A phenylalanine on one of the target's helices sits at the heart of this binding site, with two arginines and a proline-rich loop nearby. The target is the succinyl-CoA transferase Rv0802c from Propionibacteriaceae, possibly just one domain of it.

Target sequence: MELAEIWPPDQLVITAGDLELKIISDDDLPDFVDLVLDGIHDPDFMPFGVPWTAAPRDDLPANFVRFVWARRSQTSVDEWTLPFAVRRNGELVGTQDIKGKQFMITRSASTGSWLGRRFHGNRIGTRMRQAVCAFAFDELGAVEITSGAFTDNAPSLGVSRNVGYQPNGLQRTVRNGVAADHQLLRLIPQTFNRGDPLTVRGAEAVRRFLKIEE

Starting minibinder, 71 residues: DDFFFDDEDPRFWYFMLQLLLRSLQRELRELLKENGDGSNPEIRKEIEKTQKQIRQVLREIEDIRRQNGIQ

Predicted structure:
Amino acid sequence: MELAEIWPPDQLVITAGDLELKIISDDDLPDFVDLVLDGIHDPDFMPFGVPWTAAPRDDLPANFVRFVWARRSQTSVDEWTLPFAVRRNGELVGTQDIKGKQFMITRSASTGSWLGRRFHGNRIGTRMRQAVCAFAFDELGAVEITSGAFTDNAPSLGVSRNVGYQPNGLQRTVRNGVAADHQLLRLIPQTFNRGDPLTVRGAEAVRRFLKIEE
Amino acid sequence: DDFFFDDEDPRFWYFMLQLLLRSLQRELRELLKENGDGSNPEIRKEIEKTQKQIRQVLREIEDIRRQNGIQ
């Protein structure tokens, strides 16, 4: 019995132009560690709600691996994450996820992502978000997709505008021990700016696995 | 065209913060051991930075617990 038969998300492949999105596998982890250590963001700007990239460098590799494994083990029908490794022409550029909580009731999904710093400024962030959002609407039957970013994360907010997310309120929160505003964002099919045409393989097996019905 | 952040499950955020806290506490122990007589200003600066990070992470852990009803 192959792992992809036991865990159907492992056979899911989304292709959008020169981008390939596949569920993060253990084979991806060394490349991810290299990318994290190379840098995701300016060290003077913390884009994450949990400042995980600020861990000591000796700890980052194992911490990241544990994040991937924990996310994988916590996935269930009631609350799931499909975390993609994003590769452009075979090169790992970052990660894009899609998450559902009580999805069969809400039909609401949420998204998060990061892109290695050396790949910024090439519209990859917009394109990988467009790919996963199209997948969620077309293959999973989402009716809305949510996201968020700190109000001073202009690049992230730019990606969200380009994809078609609309402002959905501000949330006061903590970042690095100080107050910060987090912009809540909402995408619906009517405002969604589609990107590259998608080819999707393995969606039916994922729907079955996650008990997603029409 | 840059990185961005999403909302995460509070349970997963709590897990990430716990790992970060453990890492910072380990780093602090190593720095205190290296500090010796306290004469190296770079080690002292790193100790202060790490202590500040630990306090910040502890506050974030408490905030998540309070907001989500975790004891």

All structures and changes in binding here are computed, and none is confirmed by experiment. The binder meets the target mainly through its N-terminal loop and first helix. Each variant mutates two binder residues and is compared with the reference, the best design so far. Because mutations come in pairs, blame or credit for either is an inference.

## Variant 1: D9→V and M16→I

The model says D9→V with M16→I weakens the interface. In the binder's loop, valine removes a like charge near target E79 but hardly reaches that residue. On the first helix, M16 lies against target V50, W52 and F67, whereas the shorter, branched isoleucine misses W52. That lost reach may matter more than a new salt bridge from binder E8 to target R71. The starting design remains the reference.

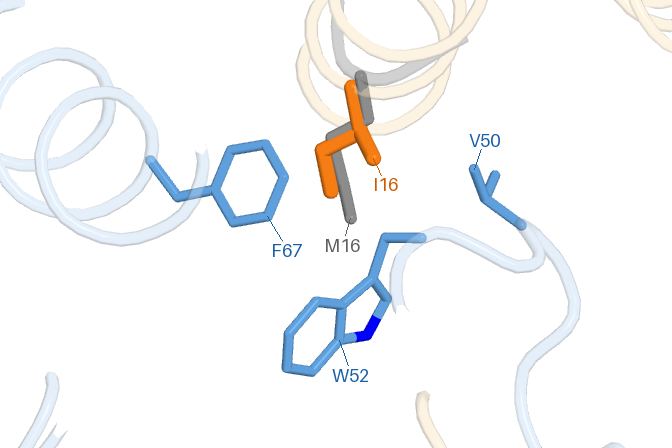
M16→I beside target V50, W52 and F67, with the old side chain gray, the new one orange and target residues blue. The close-ups each come from a single predicted structure, whose polar contacts are dashed; only those that persist from model to model count as bonds in the text.

## Variant 2: D2→N and F3→D

Swapping in D2→N and F3→D is predicted to leave an about equally good binder. The pose shifts. N2 gives up a hydrogen bond to target H120 and makes a backbone one to target N153. Position 3 leaves target I40, H41, F45, P47 and H120, forming instead a salt bridge to R129 and hydrogen bonds to S147 and the S113 backbone. The loop appears to trade packing for polar contacts evenly, and the reference stands.

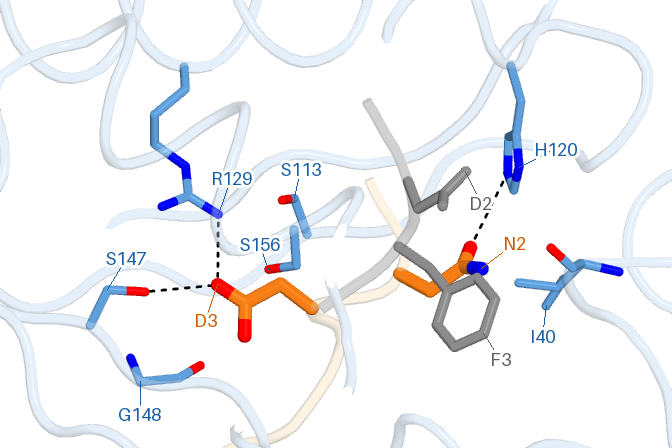
F3→D and D2→N, with the old binder laid onto the new pose, near target S113, H120, R129 and S147.

## Variant 3: S23→D and R59→K

Per the model, binding after S23→D and R59→K moves sharply downward. Binder S23 hydrogen-bonds to target D59 and N63. Aspartate keeps the N63 bond but sets a negative charge against D59. Binder position 59, on the second helix, only grazes target G177 with either side chain, so repulsion at position 23 is the likelier cause. Neither mutation is kept.

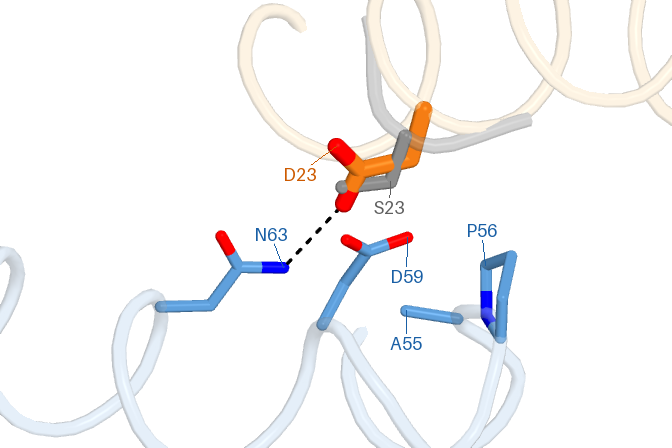
S23→D among target A55, P56, D59 and N63.

## Variant 4: L20→P and L24→D

The model says L20→P with L24→D greatly weakens the interface. Binder L20 rests on target P51 and A55, while L24 just brushes target P56. The variant yields no reliable pose, so its contacts cannot be read. Proline lacks the backbone hydrogen a helix needs and may distort this one, and aspartate puts charge where a hydrophobic group was. Both are discarded.

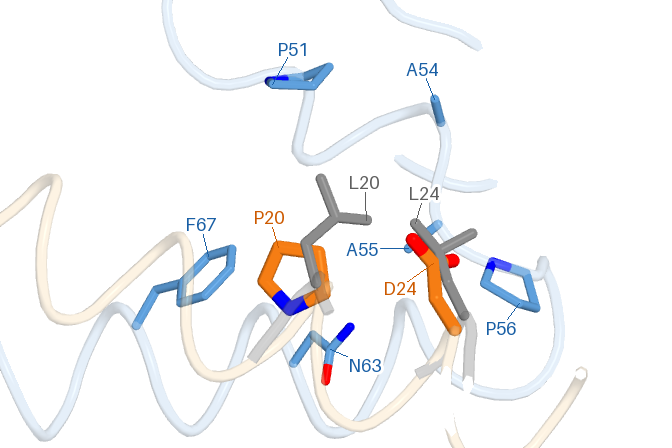
L20→P and L24→D near target P51, A55 and P56.

## Variant 5: M16→I and S23→Y

Swapping in M16→I and S23→Y is expected to leave a much weaker binder. Again the model cannot place it confidently. M16→I also appears in variant 1, with a milder loss, which casts suspicion on the tyrosine. Its ring may be too bulky for the spot where serine bonds to target D59 and N63. The reference is unchanged.

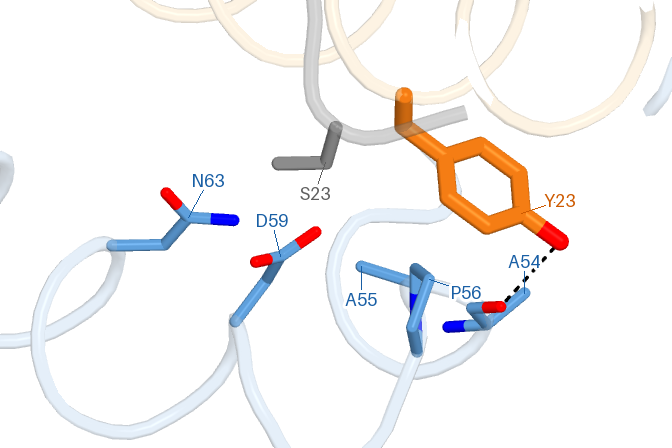
S23→Y near target P56, D59 and N63.

## Variant 6: F15→W and R59→N

Per the model, binding after F15→W and R59→N moves neither up nor down. On the first helix, tryptophan covers the same target residues as phenylalanine, R66, F67 and A70, so the larger ring fits without apparent benefit. Binder N59 loses an already marginal touch on target G177. Neither is carried forward.

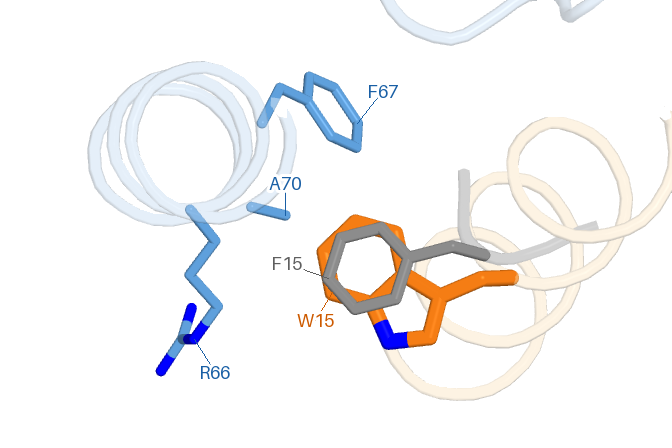
F15→W against target R66, F67 and A70.

## Variant 7: F3→L and Q56→E

The model says F3→L with Q56→E leaves the interface about as strong. Leucine moves from the patch around target I40 and H120 to S113 and S156, again suggesting an adaptable loop. On the second helix, glutamate still touches target N176 and G177, but lacks the amide hydrogen that glutamine can donate to the N176 backbone. The reference stays.

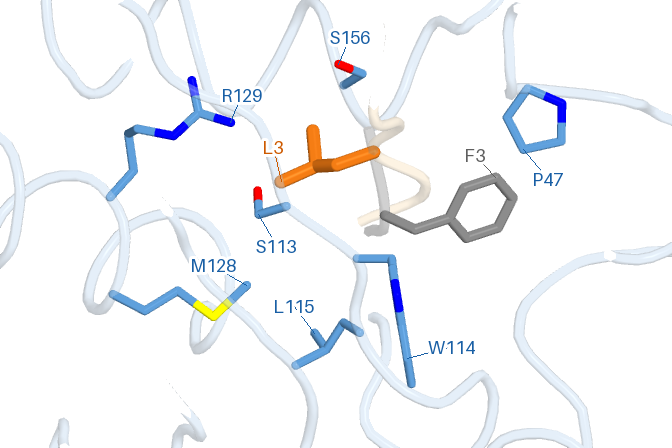
F3→L near target P47, S113 and S156.

## Variant 8: F5→L and F15→L

Swapping in F5→L and F15→L is predicted to leave a weaker binder. Binder F5 lies against target F48, G49 and H182, but leucine only skims its surroundings. L15 falls away from target R66 and F67 and scarcely reaches A70. Leucine preserves hydrophobicity, yet probably cannot replace the broad face of a ring. Both mutations are dropped.

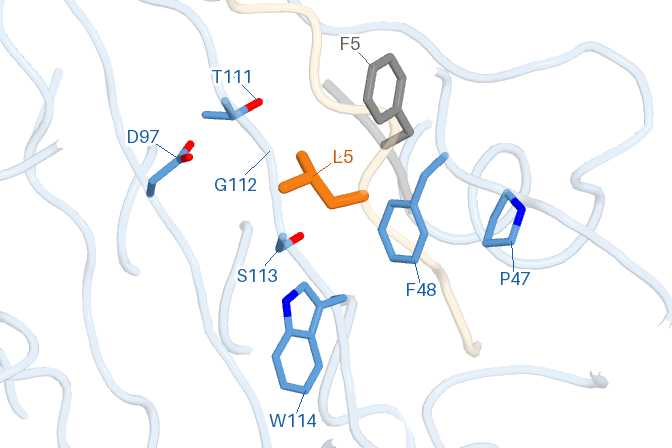
F5→L near target P47, F48, G112 and S113.

## Variant 9: D6→Q and D7→W

Per the model, binding after D6→Q and D7→W holds roughly level. Glutamine removes a like charge near target D97 but loses most of the packing on T111 and G112. Binder D7 makes only glancing contact, while tryptophan reaches target H182. These gains and losses in the loop may cancel, and the reference is retained.

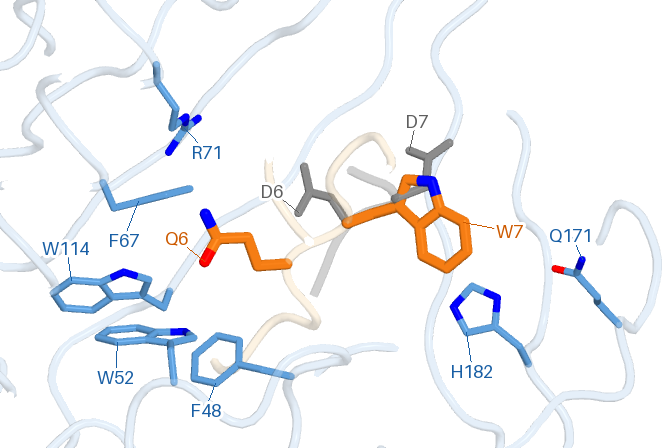
D6→Q and D7→W, with target F48, W114 and H182 among the residues drawn.

## Variant 10: R11→E and F12→L

The model says R11→E with F12→L leaves the interface essentially intact. Binder position 11 has no lasting target contact with either charge. Binder F12 lies on target F67 and R71, and leucine shifts to A70, R71 and Q74. Binder F5 now reaches target F67, perhaps compensating. Neither mutation is adopted.

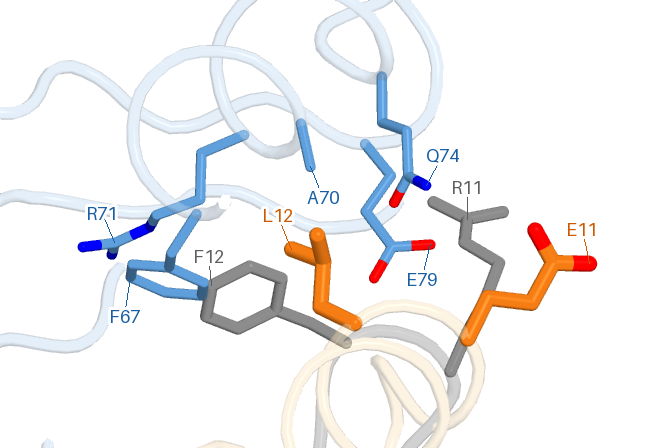
F12→L and R11→E near target F67, A70, R71 and Q74.

## Variant 11: F5→H and D7→W

Swapping in F5→H and D7→W is expected to leave a comparable binder. Histidine exchanges the packing around target F48 for contact with G112 and hydrogen bonds to S147 and the T111 backbone. Those bonds may offer compensation that leucine could not in variant 8. This time binder W7 finds no stable partner. The reference holds.

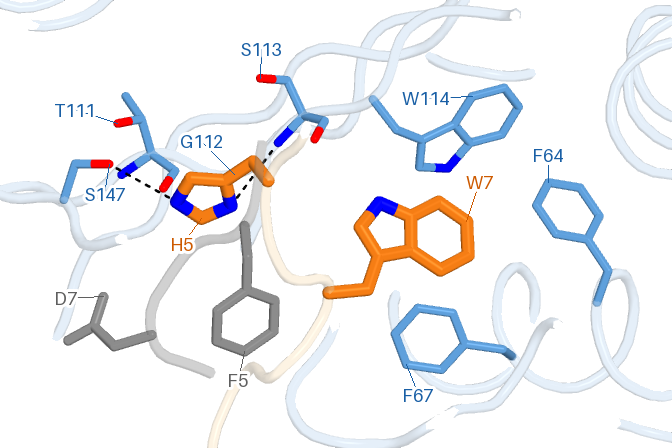
F5→H and D7→W near target T111, G112 and S147.

## Variant 12: D2→Y and D9→N

Per the model, binding after D2→Y and D9→N moves upward. Tyrosine gives up the hydrogen bond to target H120 and lies against L115 and H120 instead. Asparagine turns a like-charge encounter with target E79 into a hydrogen bond. Valine in variant 1 removes the same charge without that bond, so a polar partner may be what suits E79. Either mutation could drive the gain, and this variant becomes the reference.

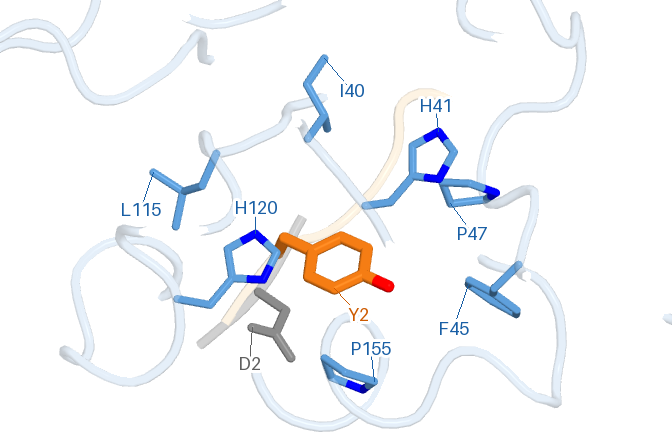
D2→Y near target L115, H120 and P155.

## Variant 13: W13→V and Q56→N

The model says W13→V with Q56→N strengthens the interface. On the first helix, valine keeps contact with target V50 and loses G49, which does not itself explain a gain. In the current reference, binder Q56 only brushes target N176 and G177. The shorter asparagine packs against N176 and hydrogen-bonds to its backbone, plausibly placing its amide better. Both mutations join the reference.

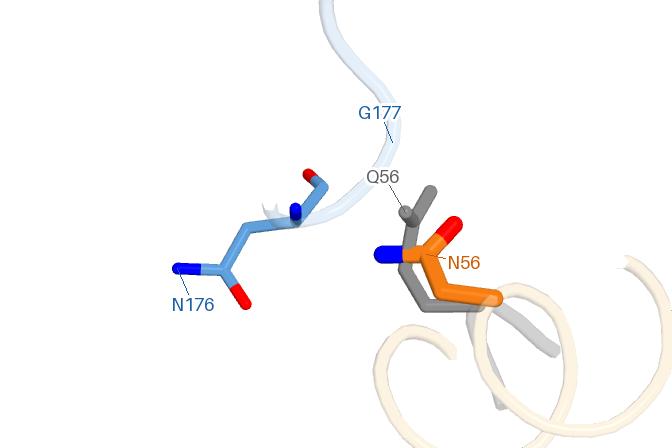
Q56→N beside target N176 and G177.

## Variant 14: L20→V and N56→T

Swapping in L20→V and N56→T is predicted to leave a weaker binder. Valine, shorter and less suited to helices, touches target W52 but loses P51 and A55. Threonine stays against target N176 without the backbone hydrogen bond. Either loss could be responsible, and the reference keeps L20 and N56.

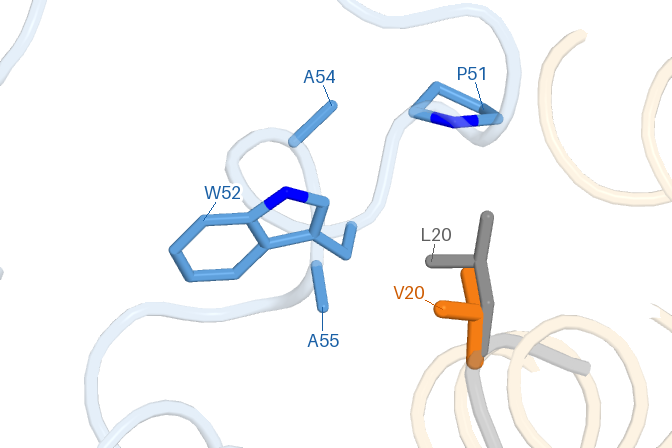
L20→V among target P51, W52, A54 and A55.

## Variant 15: F4→G and M16→Q

Per the model, binding after F4→G and M16→Q stays about where it is. Binder F4 touches target G112 and S156 and pairs its backbone with S113, whereas glycine makes only faint contact. A new hydrogen bond from binder D1 to the target's G125 backbone may offset this. Glutamine, unbranched near the backbone like methionine, still spans target V50, W52 and F67, suggesting that reach matters here. Neither is kept.

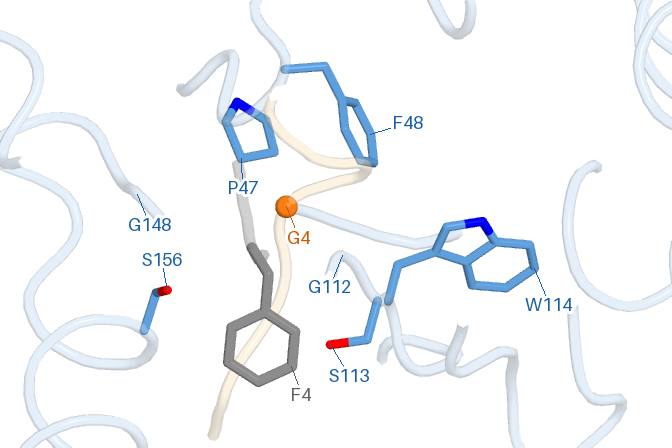
F4→G near target G112, S113 and S156.

## The resulting design

The best design is variant 13, carrying D2→Y, D9→N, W13→V and Q56→N. It is predicted to bind better than the start, with a confidently modelled interface.

Final sequence: DYFFFDDENPRFVYFMLQLLLRSLQRELRELLKENGDGSNPEIRKEIEKTQKQIRNVLREIEDIRRQNGIQ

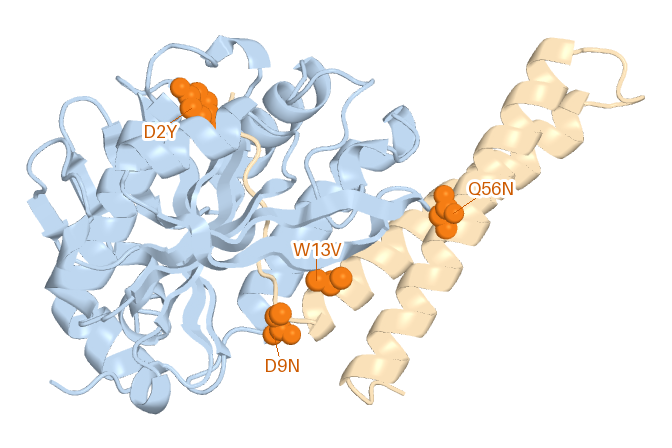
The whole final complex, with the target pale blue, the binder pale orange and the side chains that differ from the start as orange spheres.

## What this target wants

The predictions favor a first helix that covers target F67 and the stretch from V50 to A55, using binder positions 12, 15, 16, 19 and 20. They lean toward an aromatic ring at 15, a long, flexible side chain at 16 and leucine at 20, while 12 tolerates leucine and valine suffices at 13. Further along, they favor a small, neutral hydrogen-bonding residue at 23, facing target D59 and N63, with binder R26 forming a salt bridge to D59.

At the edges, the favored design has asparagine at 9 beside target E79, asparagine at 56 bonding to the target's N176 backbone, and tyrosine at 2 against target H120. Much of the N-terminal loop accepts substitutions without predicted gain.

The computed losses argue against acidic or bulky residues at 23, proline within the first helix, isoleucine at 16, valine at 20 and leucine in place of both rings at 5 and 15, though each is tested only alongside another mutation.